# Designing a nanobody against Protein 4.1

Target, Protein 4.1: MFLSGGPWDFTFNVKFYPPDPAQLTEDITRYYLCLQLRQDILTGRLPCSFATLALLGSYTVQSELGDYDPDLHGPDYITEFKLAPNQTKELEEKVVELHKTYRSMTPAQADLEFLENAKKLSMYGVDLHQAKDLEGVDITLGVCSSGLLVYKDKLRINRFPWPKVLKISYKRSSFFIKIRPGEVRSSCL

Starting nanobody, numbered sequentially along the chain: EVQLVESGGGLVRAGGSLRLSCAASLRSSSLEIILMGWFRQDPGKEREFVAAISRSGRYISYPDSVKGRFTISKDNARNAVYLQMNNLKPEDTAVYYCAVKVYIYTAELQKTYWGQGTQVTVSS

Folding the sequences together gives this model.
Amino acid sequence: MFLSGGPWDFTFNVKFYPPDPAQLTEDITRYYLCLQLRQDILTGRLPCSFATLALLGSYTVQSELGDYDPDLHGPDYITEFKLAPNQTKELEEKVVELHKTYRSMTPAQADLEFLENAKKLSMYGVDLHQAKDLEGVDITLGVCSSGLLVYKDKLRINRFPWPKVLKISYKRSSFFIKIRPGEVRSSCL
Amino acid sequence: EVQLVESGGGLVRAGGSLRLSCAASLRSSSLEIILMGWFRQDPGKEREFVAAISRSGRYISYPDSVKGRFTISKDNARNAVYLQMNNLKPEDTAVYYCAVKVYIYTAELQKTYWGQGTQVTVSS
């Protein structure tokens, strides 16, 4: 259905975020999932702490290069990788420190370790969209397999399972979402 | 378990070009190539890193001494790696070695295999 009368252009992109990547049957599928998540990290769609960025980055370089070996991949290898939206020298040094600790981890195992850590992130599998509430206050909508999330500043989250979402409609460039009564209703909307 | 065959070396005048080739023969299906590269060595000096490329091709690296003049490439179907050397200088004279890092699944370890080397001589 086309939305009319506004700057809203709604494109539906299906992203794949399995809850348990270890259950996938093929290493190549996990590899492509890692590539997707790395892009999500770079664009800021998947927020990570410094420690998590370093850990995930270390598995990225281990997957691509194998064990740390500066005589083989070059001594200044880390600058060739894009690992974070704000890739500081401190982050790069931590990634190299962690990379040095891995012993004979295969590319497939490094990809699995990446995914096992990434899947624990609160925003894993959440597709974020900027929006406003009825009062014009900035909010963020999160679309995931289990439902719709609403964010209003860092400390407030509402969650509506898909069965509770009865209707999506628009009026004058605004979206309206009707929630099923009699379940956990958003008292925070 | 891995044999490397290098070719393409020779004598060339300064400013000229050469293309080195290295084909890896993997004896067993329990071997997986991770990283391929080129190194060079003058007599009495340490082996110098020249270029590396990952199996995926997403990682490529050169030292400043050859960046912009040398290009590494690969052919995964043939387990081959290539070095295109342009604008050659006398200081590029060396024995060039192919190297391949392999994961050995049956032994659960990584190992680097080296070629025999091919001589590159750049005359002024």

All structures and outcomes here are computed, not measured in experiments.

## Round 1: S61F and Q110L

S61F and Q110L together are predicted to destabilize the complex greatly. The binder's Ser61, in CDR2, only grazes target His73. Its Gln110, in CDR3, lies against target Gly66 and Asp67, hydrogen-bonding to both the backbone and side chain of Asp67. Leucine's side chain cannot make such bonds, but the variant has no reliable modelled placement, and neither swap can be blamed alone.

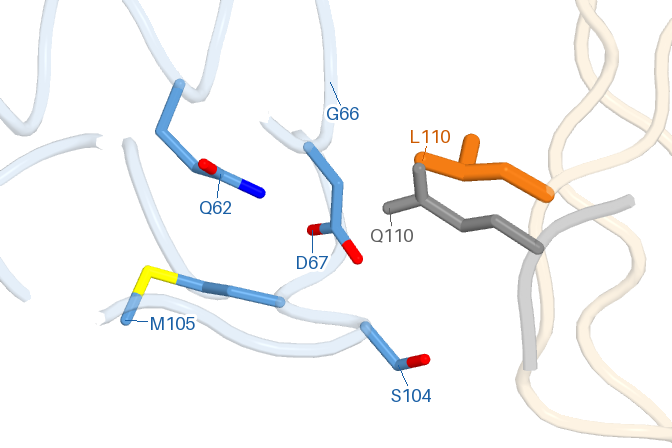
Q110L beside target Gly66 and Asp67, with the old side chain gray, the new one orange and target residues blue. Here and below, any dashes link polar atoms that lie close in one sampled model; only those that persist from model to model count as bonds in the text.

## Round 2: G57R and K101Y

With G57R and K101Y, the binder's predicted hold loosens sharply. Gly57 in CDR2 hardly reaches target Glu64, while Lys101 in CDR3 hydrogen-bonds to the backbone of target Leu65 and Asp67. Lysine's flexible, charged tip suits backbone carbonyls, so losing it may be costly, as may crowding at position 57. The variant cannot be placed with confidence.

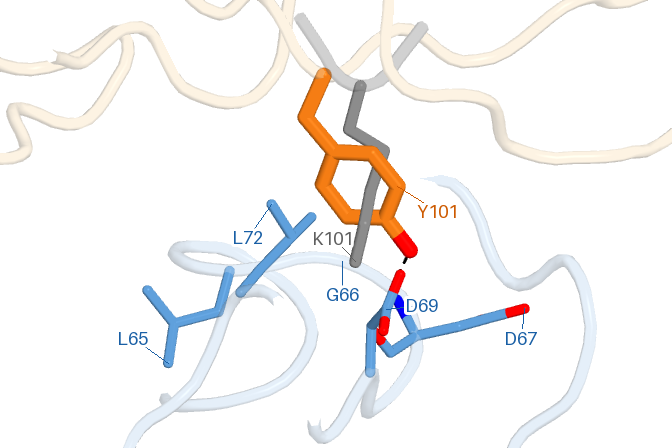
K101Y near target Leu65 and Asp67.

## Round 3: Q110K

Relative to the best design so far, still the starting one, Q110K makes a far poorer predicted binder. A positive charge near target Asp67 looks attractive, yet no dependable binding arrangement emerges. Lysine may be unable to reproduce glutamine's hydrogen bonds there.

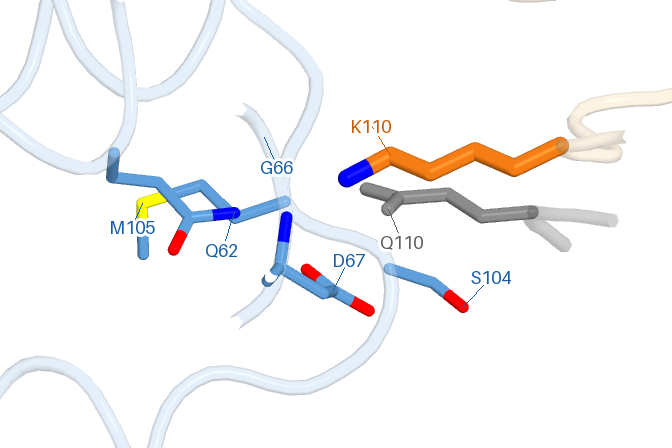
Q110K beside target Gly66 and Asp67.

## Round 4: L109M

Were the binder to take on L109M, predicted binding would improve. Both leucine and methionine at this CDR3 position merely brush target Ser104, so local contacts do not explain the gain. Elsewhere, binder Arg58 gains a hydrogen bond to target Tyr31, while binder Ser54 and Tyr59 lose packing against target Glu64. L109M is carried forward.

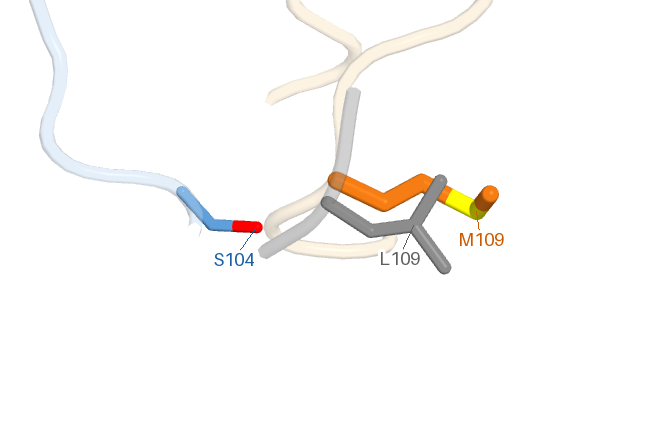
L109M near target Ser104.

## Round 5: R58N and T112V

Let's talk about R58N and T112V. Together they leave predicted binding about the same. In CDR2, Asn58 gives up arginine's hydrogen bond to target Tyr31 and its contact with target Leu35. In CDR3, Val112, similar in shape to threonine, still rests on target Leu72. New contacts, including binder Ile34 with target Pro107, may offset the losses. Neither swap is kept.

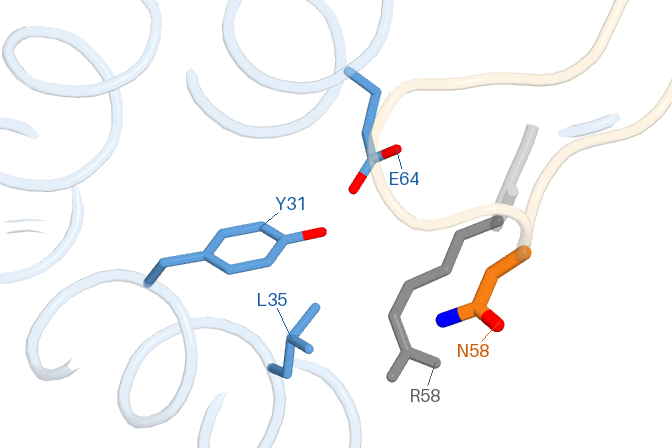
R58N near target Tyr31 and Leu35.

## Round 6: I34Y

The binder carrying I34Y is predicted to underperform the best design so far. In CDR1, Ile34 sits against target Leu65 and Gly66; tyrosine keeps both contacts and adds Pro107. However, binder Arg58 loses target Tyr31 and Leu35, and binder Tyr59 loses target Leu65. The larger ring may disturb the neighboring CDR2.

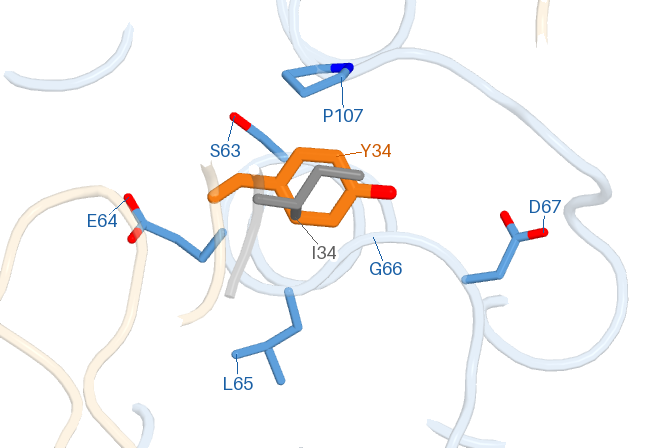
I34Y among target Leu65, Gly66 and Pro107.

## Round 7: S56G

S56G destabilizes the modelled complex. The binder's Ser56, in CDR2, hydrogen-bonds to target Glu64, whereas glycine only skims Tyr31 and Glu64. The bond from binder Arg58 to target Tyr31 also disappears. This position probably benefits from a side chain that can donate a hydrogen bond.

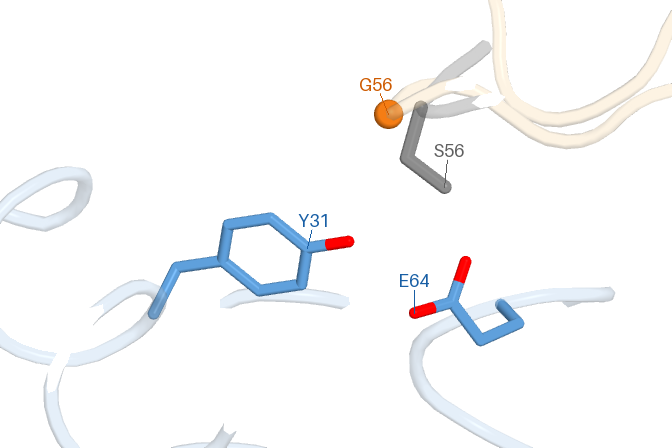
S56G near target Tyr31 and Glu64.

## Round 8: S61N

With S61N, the predicted hold on the target tightens. Serine is scarcely in contact with target His73 and Glu80. Asparagine reaches farther, hydrogen-bonding to the His73 backbone and resting against Glu80, which plausibly explains the gain. Binder Arg55 also gains a bond to target Ser63. S61N joins L109M in the best design so far.

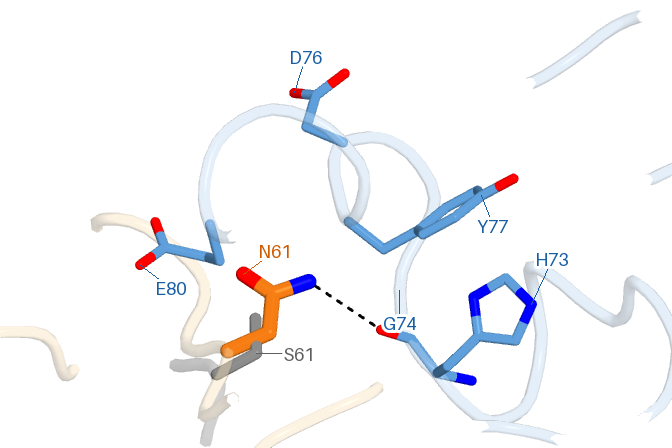
S61N beside target His73 and Glu80.

## Round 9: L35V and N61Y

Relative to the best design so far, L35V with N61Y makes a poorer predicted binder. In the binder's CDR1, Val35 keeps target Leu72 but trades His73 for Leu65. Tyr61 still meets target Glu80 but lacks the bond to the His73 backbone. Binder Thr112 and Trp114 also lose target Leu72. Either swap could be responsible.

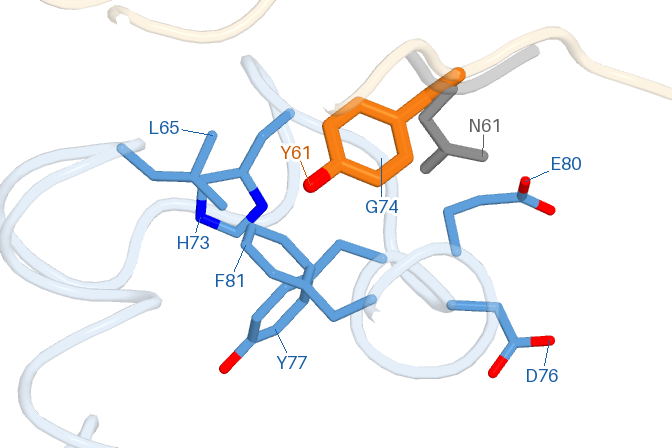
N61Y beside target His73 and Glu80.

## Round 10: Q110H

Were the binder to take on Q110H, predicted binding would hardly change. Histidine retains glutamine's contacts with target Gly66, Asp67 and Ser104, and the hydrogen bond to the Asp67 side chain. It loses bonds to the Asp67 and Met105 backbones, but new ones from binder Tyr103 and Glu108 to target Ser104 may compensate. Gln110 stays.

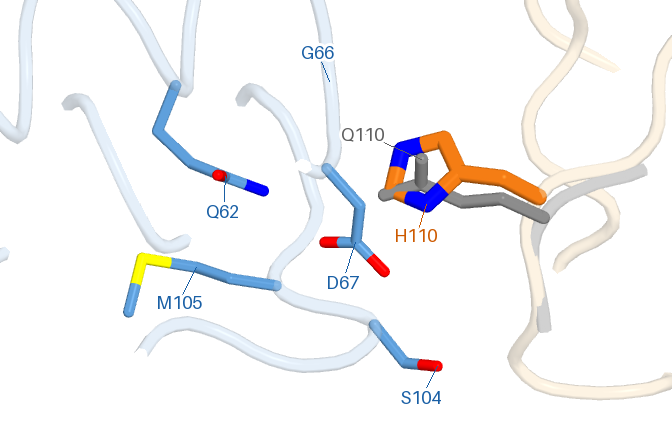
Q110H among target Gly66, Asp67 and Ser104.

## Round 11: T112L

Consider T112L, which hurts predicted binding. Leucine touches target Leu72 just as threonine does, but binder Trp114 loses that same residue, and binder Gln110 loses its bond to the target Met105 backbone. Since valine was tolerated in round 5, alongside R58N, the problem may be leucine's extra bulk.

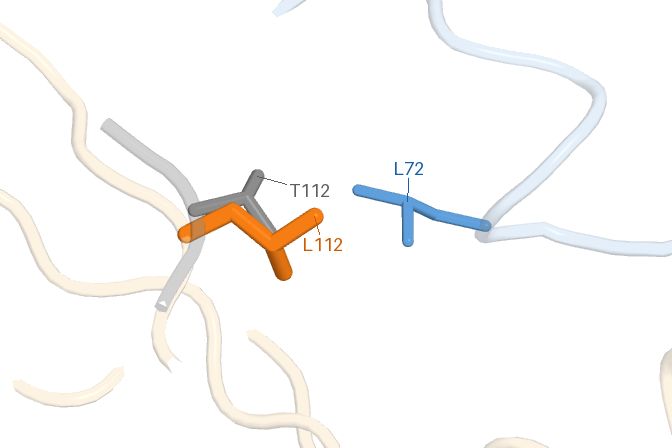
T112L next to target Leu72.

## Round 12: Y105W

The binder carrying Y105W roughly matches the best design so far in predicted binding. Either ring at this CDR3 position lies against target Thr106, so the larger one finds no new partner. Contacts elsewhere are both gained and lost, and the swap is not kept.

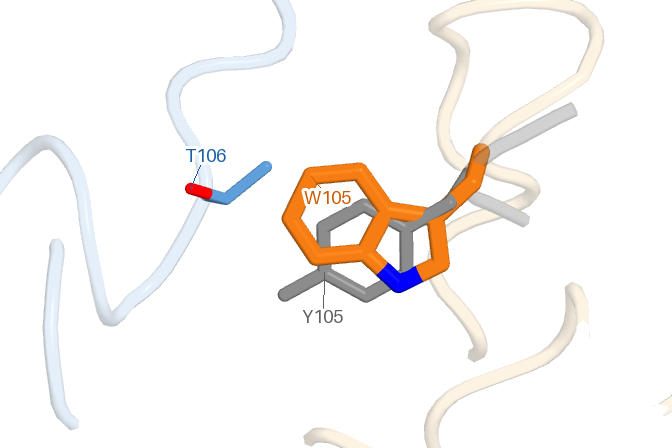
Y105W next to target Thr106.

## Round 13: Y105N

Y105N leaves the modelled complex about as stable as before. Asparagine loses the contact with target Thr106 and makes no lasting replacement. Taken with the tryptophan result, this suggests that binder position 105 contributes little. Tyr105 stays.

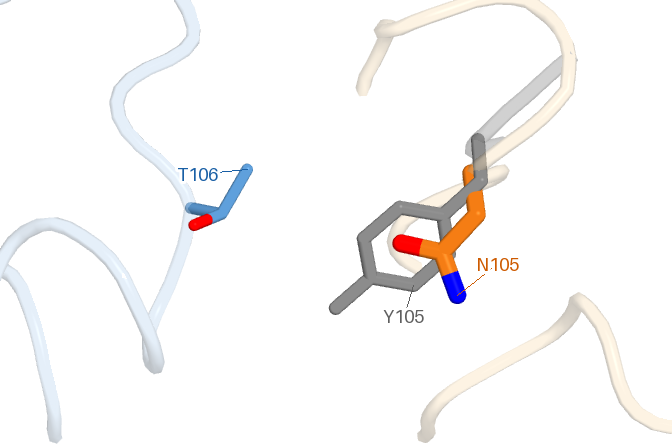
Y105N near target Thr106.

## Round 14: S56K and Q110E

With S56K and Q110E, the binder's predicted hold tightens. Where Ser56 hydrogen-bonded to target Glu64, Lys56 lies along Tyr31 and Glu64, bonds to Ser63 and forms a salt bridge with Asp111. The backbones of binder Arg58 and Tyr59 now bond to target Glu64.

Glu110 keeps target Gly66 and the bond to the Asp67 backbone, but loses the bonds to Met105 and the Asp67 side chain, whose negative charge it now approaches. The chemistry points to lysine as the helpful swap, though neither is tested alone. Both are carried forward.

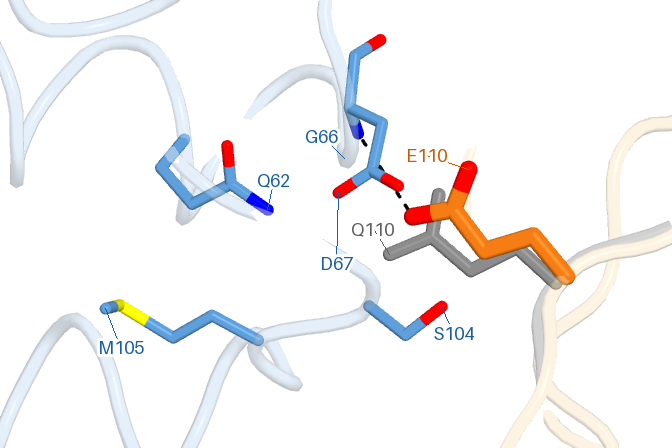
Q110E beside target Gly66 and Asp67.

## Round 15: Y59Q and I60Y

Against the best design so far, Y59Q with I60Y makes a far poorer predicted binder. The binder's Tyr59 contacts target Glu64, Leu65, His73, Tyr77, Glu80 and Phe81, and hydrogen-bonds to the His73 backbone. Glutamine retains only Phe81. Position 60 just grazes target Glu80 with either side chain, so losing the well-embedded ring at 59 is the likelier cause.

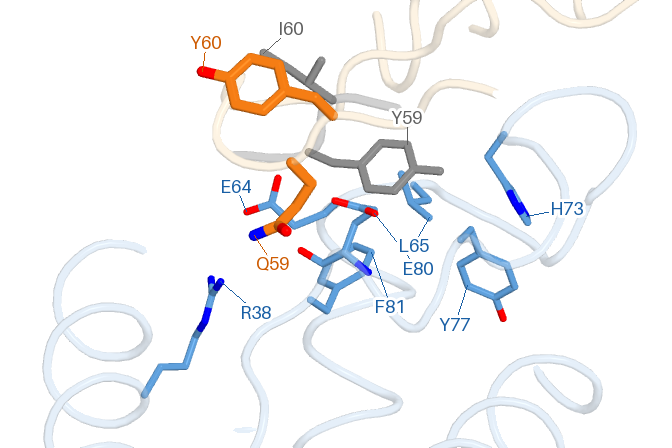
Y59Q and I60Y near target His73, Tyr77, Glu80 and Phe81.

## Round 16: R58N and I60P

Were the binder to take on R58N and I60P, predicted binding would weaken. Asn58 gives up arginine's hydrogen bond to target Tyr31 and its contacts with target Leu35 and Glu64. Pro60 remains marginal to target Glu80, while binder Lys56 loses its bond to Ser63 and its packing against Glu64. R58N was tolerated in round 5, so proline's rigid backbone or the changed surroundings may matter here.

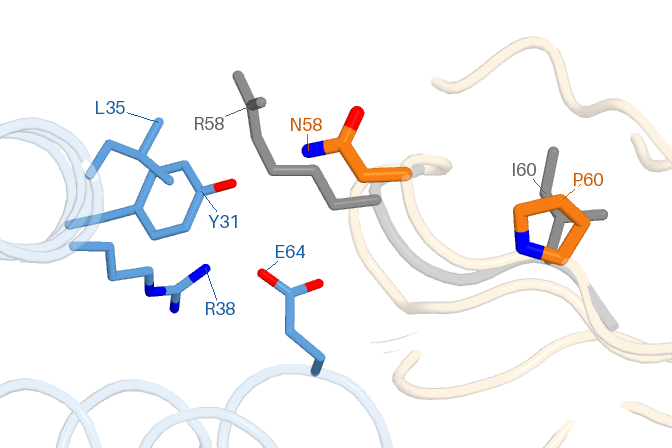
R58N and I60P near target Tyr31, Leu35 and Glu64.

## The resulting design

The best design overall comes from round 14 and carries S56K, S61N, L109M and Q110E. It is predicted to bind far better than the starting nanobody, with a confidently modelled interface.

Its sequence: EVQLVESGGGLVRAGGSLRLSCAASLRSSSLEIILMGWFRQDPGKEREFVAAISRKGRYINYPDSVKGRFTISKDNARNAVYLQMNNLKPEDTAVYYCAVKVYIYTAEMEKTYWGQGTQVTVSS

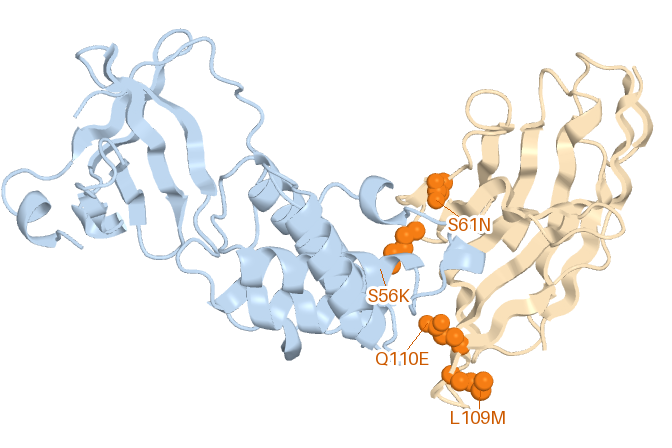
The whole final complex, with the target pale blue, the binder pale orange and the side chains that differ from the start as orange spheres.

## What this target wants

The predictions favor a binder that covers the target from Ser63 to Asp67 and from Leu72 to Phe81. CDR2 appears to carry much of the interface: an aromatic Tyr59 among target Leu65, His73, Tyr77 and Phe81, a small amide at 61 for the His73 backbone, and a long, positive Lys56 reaching Asp111, with Ser54 bonding to Glu64.

In CDR3, they favor keeping Lys101 for the target's backbone at Leu65 and Asp67. Position 110 accepts glutamine, histidine or, alongside Lys56, glutamate. Methionine is preferred at 109 for unclear reasons, and 105 is permissive. Aliphatic binder residues Ile34 and Leu35 and a compact residue at 112 cover target Leu65 and Leu72.

The predictions disfavor lysine at binder position 110, glycine at 56, tyrosine at 34 and leucine at 112. Aromatic rings at 61, proline at 60 and replacements of Tyr59 or Lys101 also look risky, although they are tested only in pairs.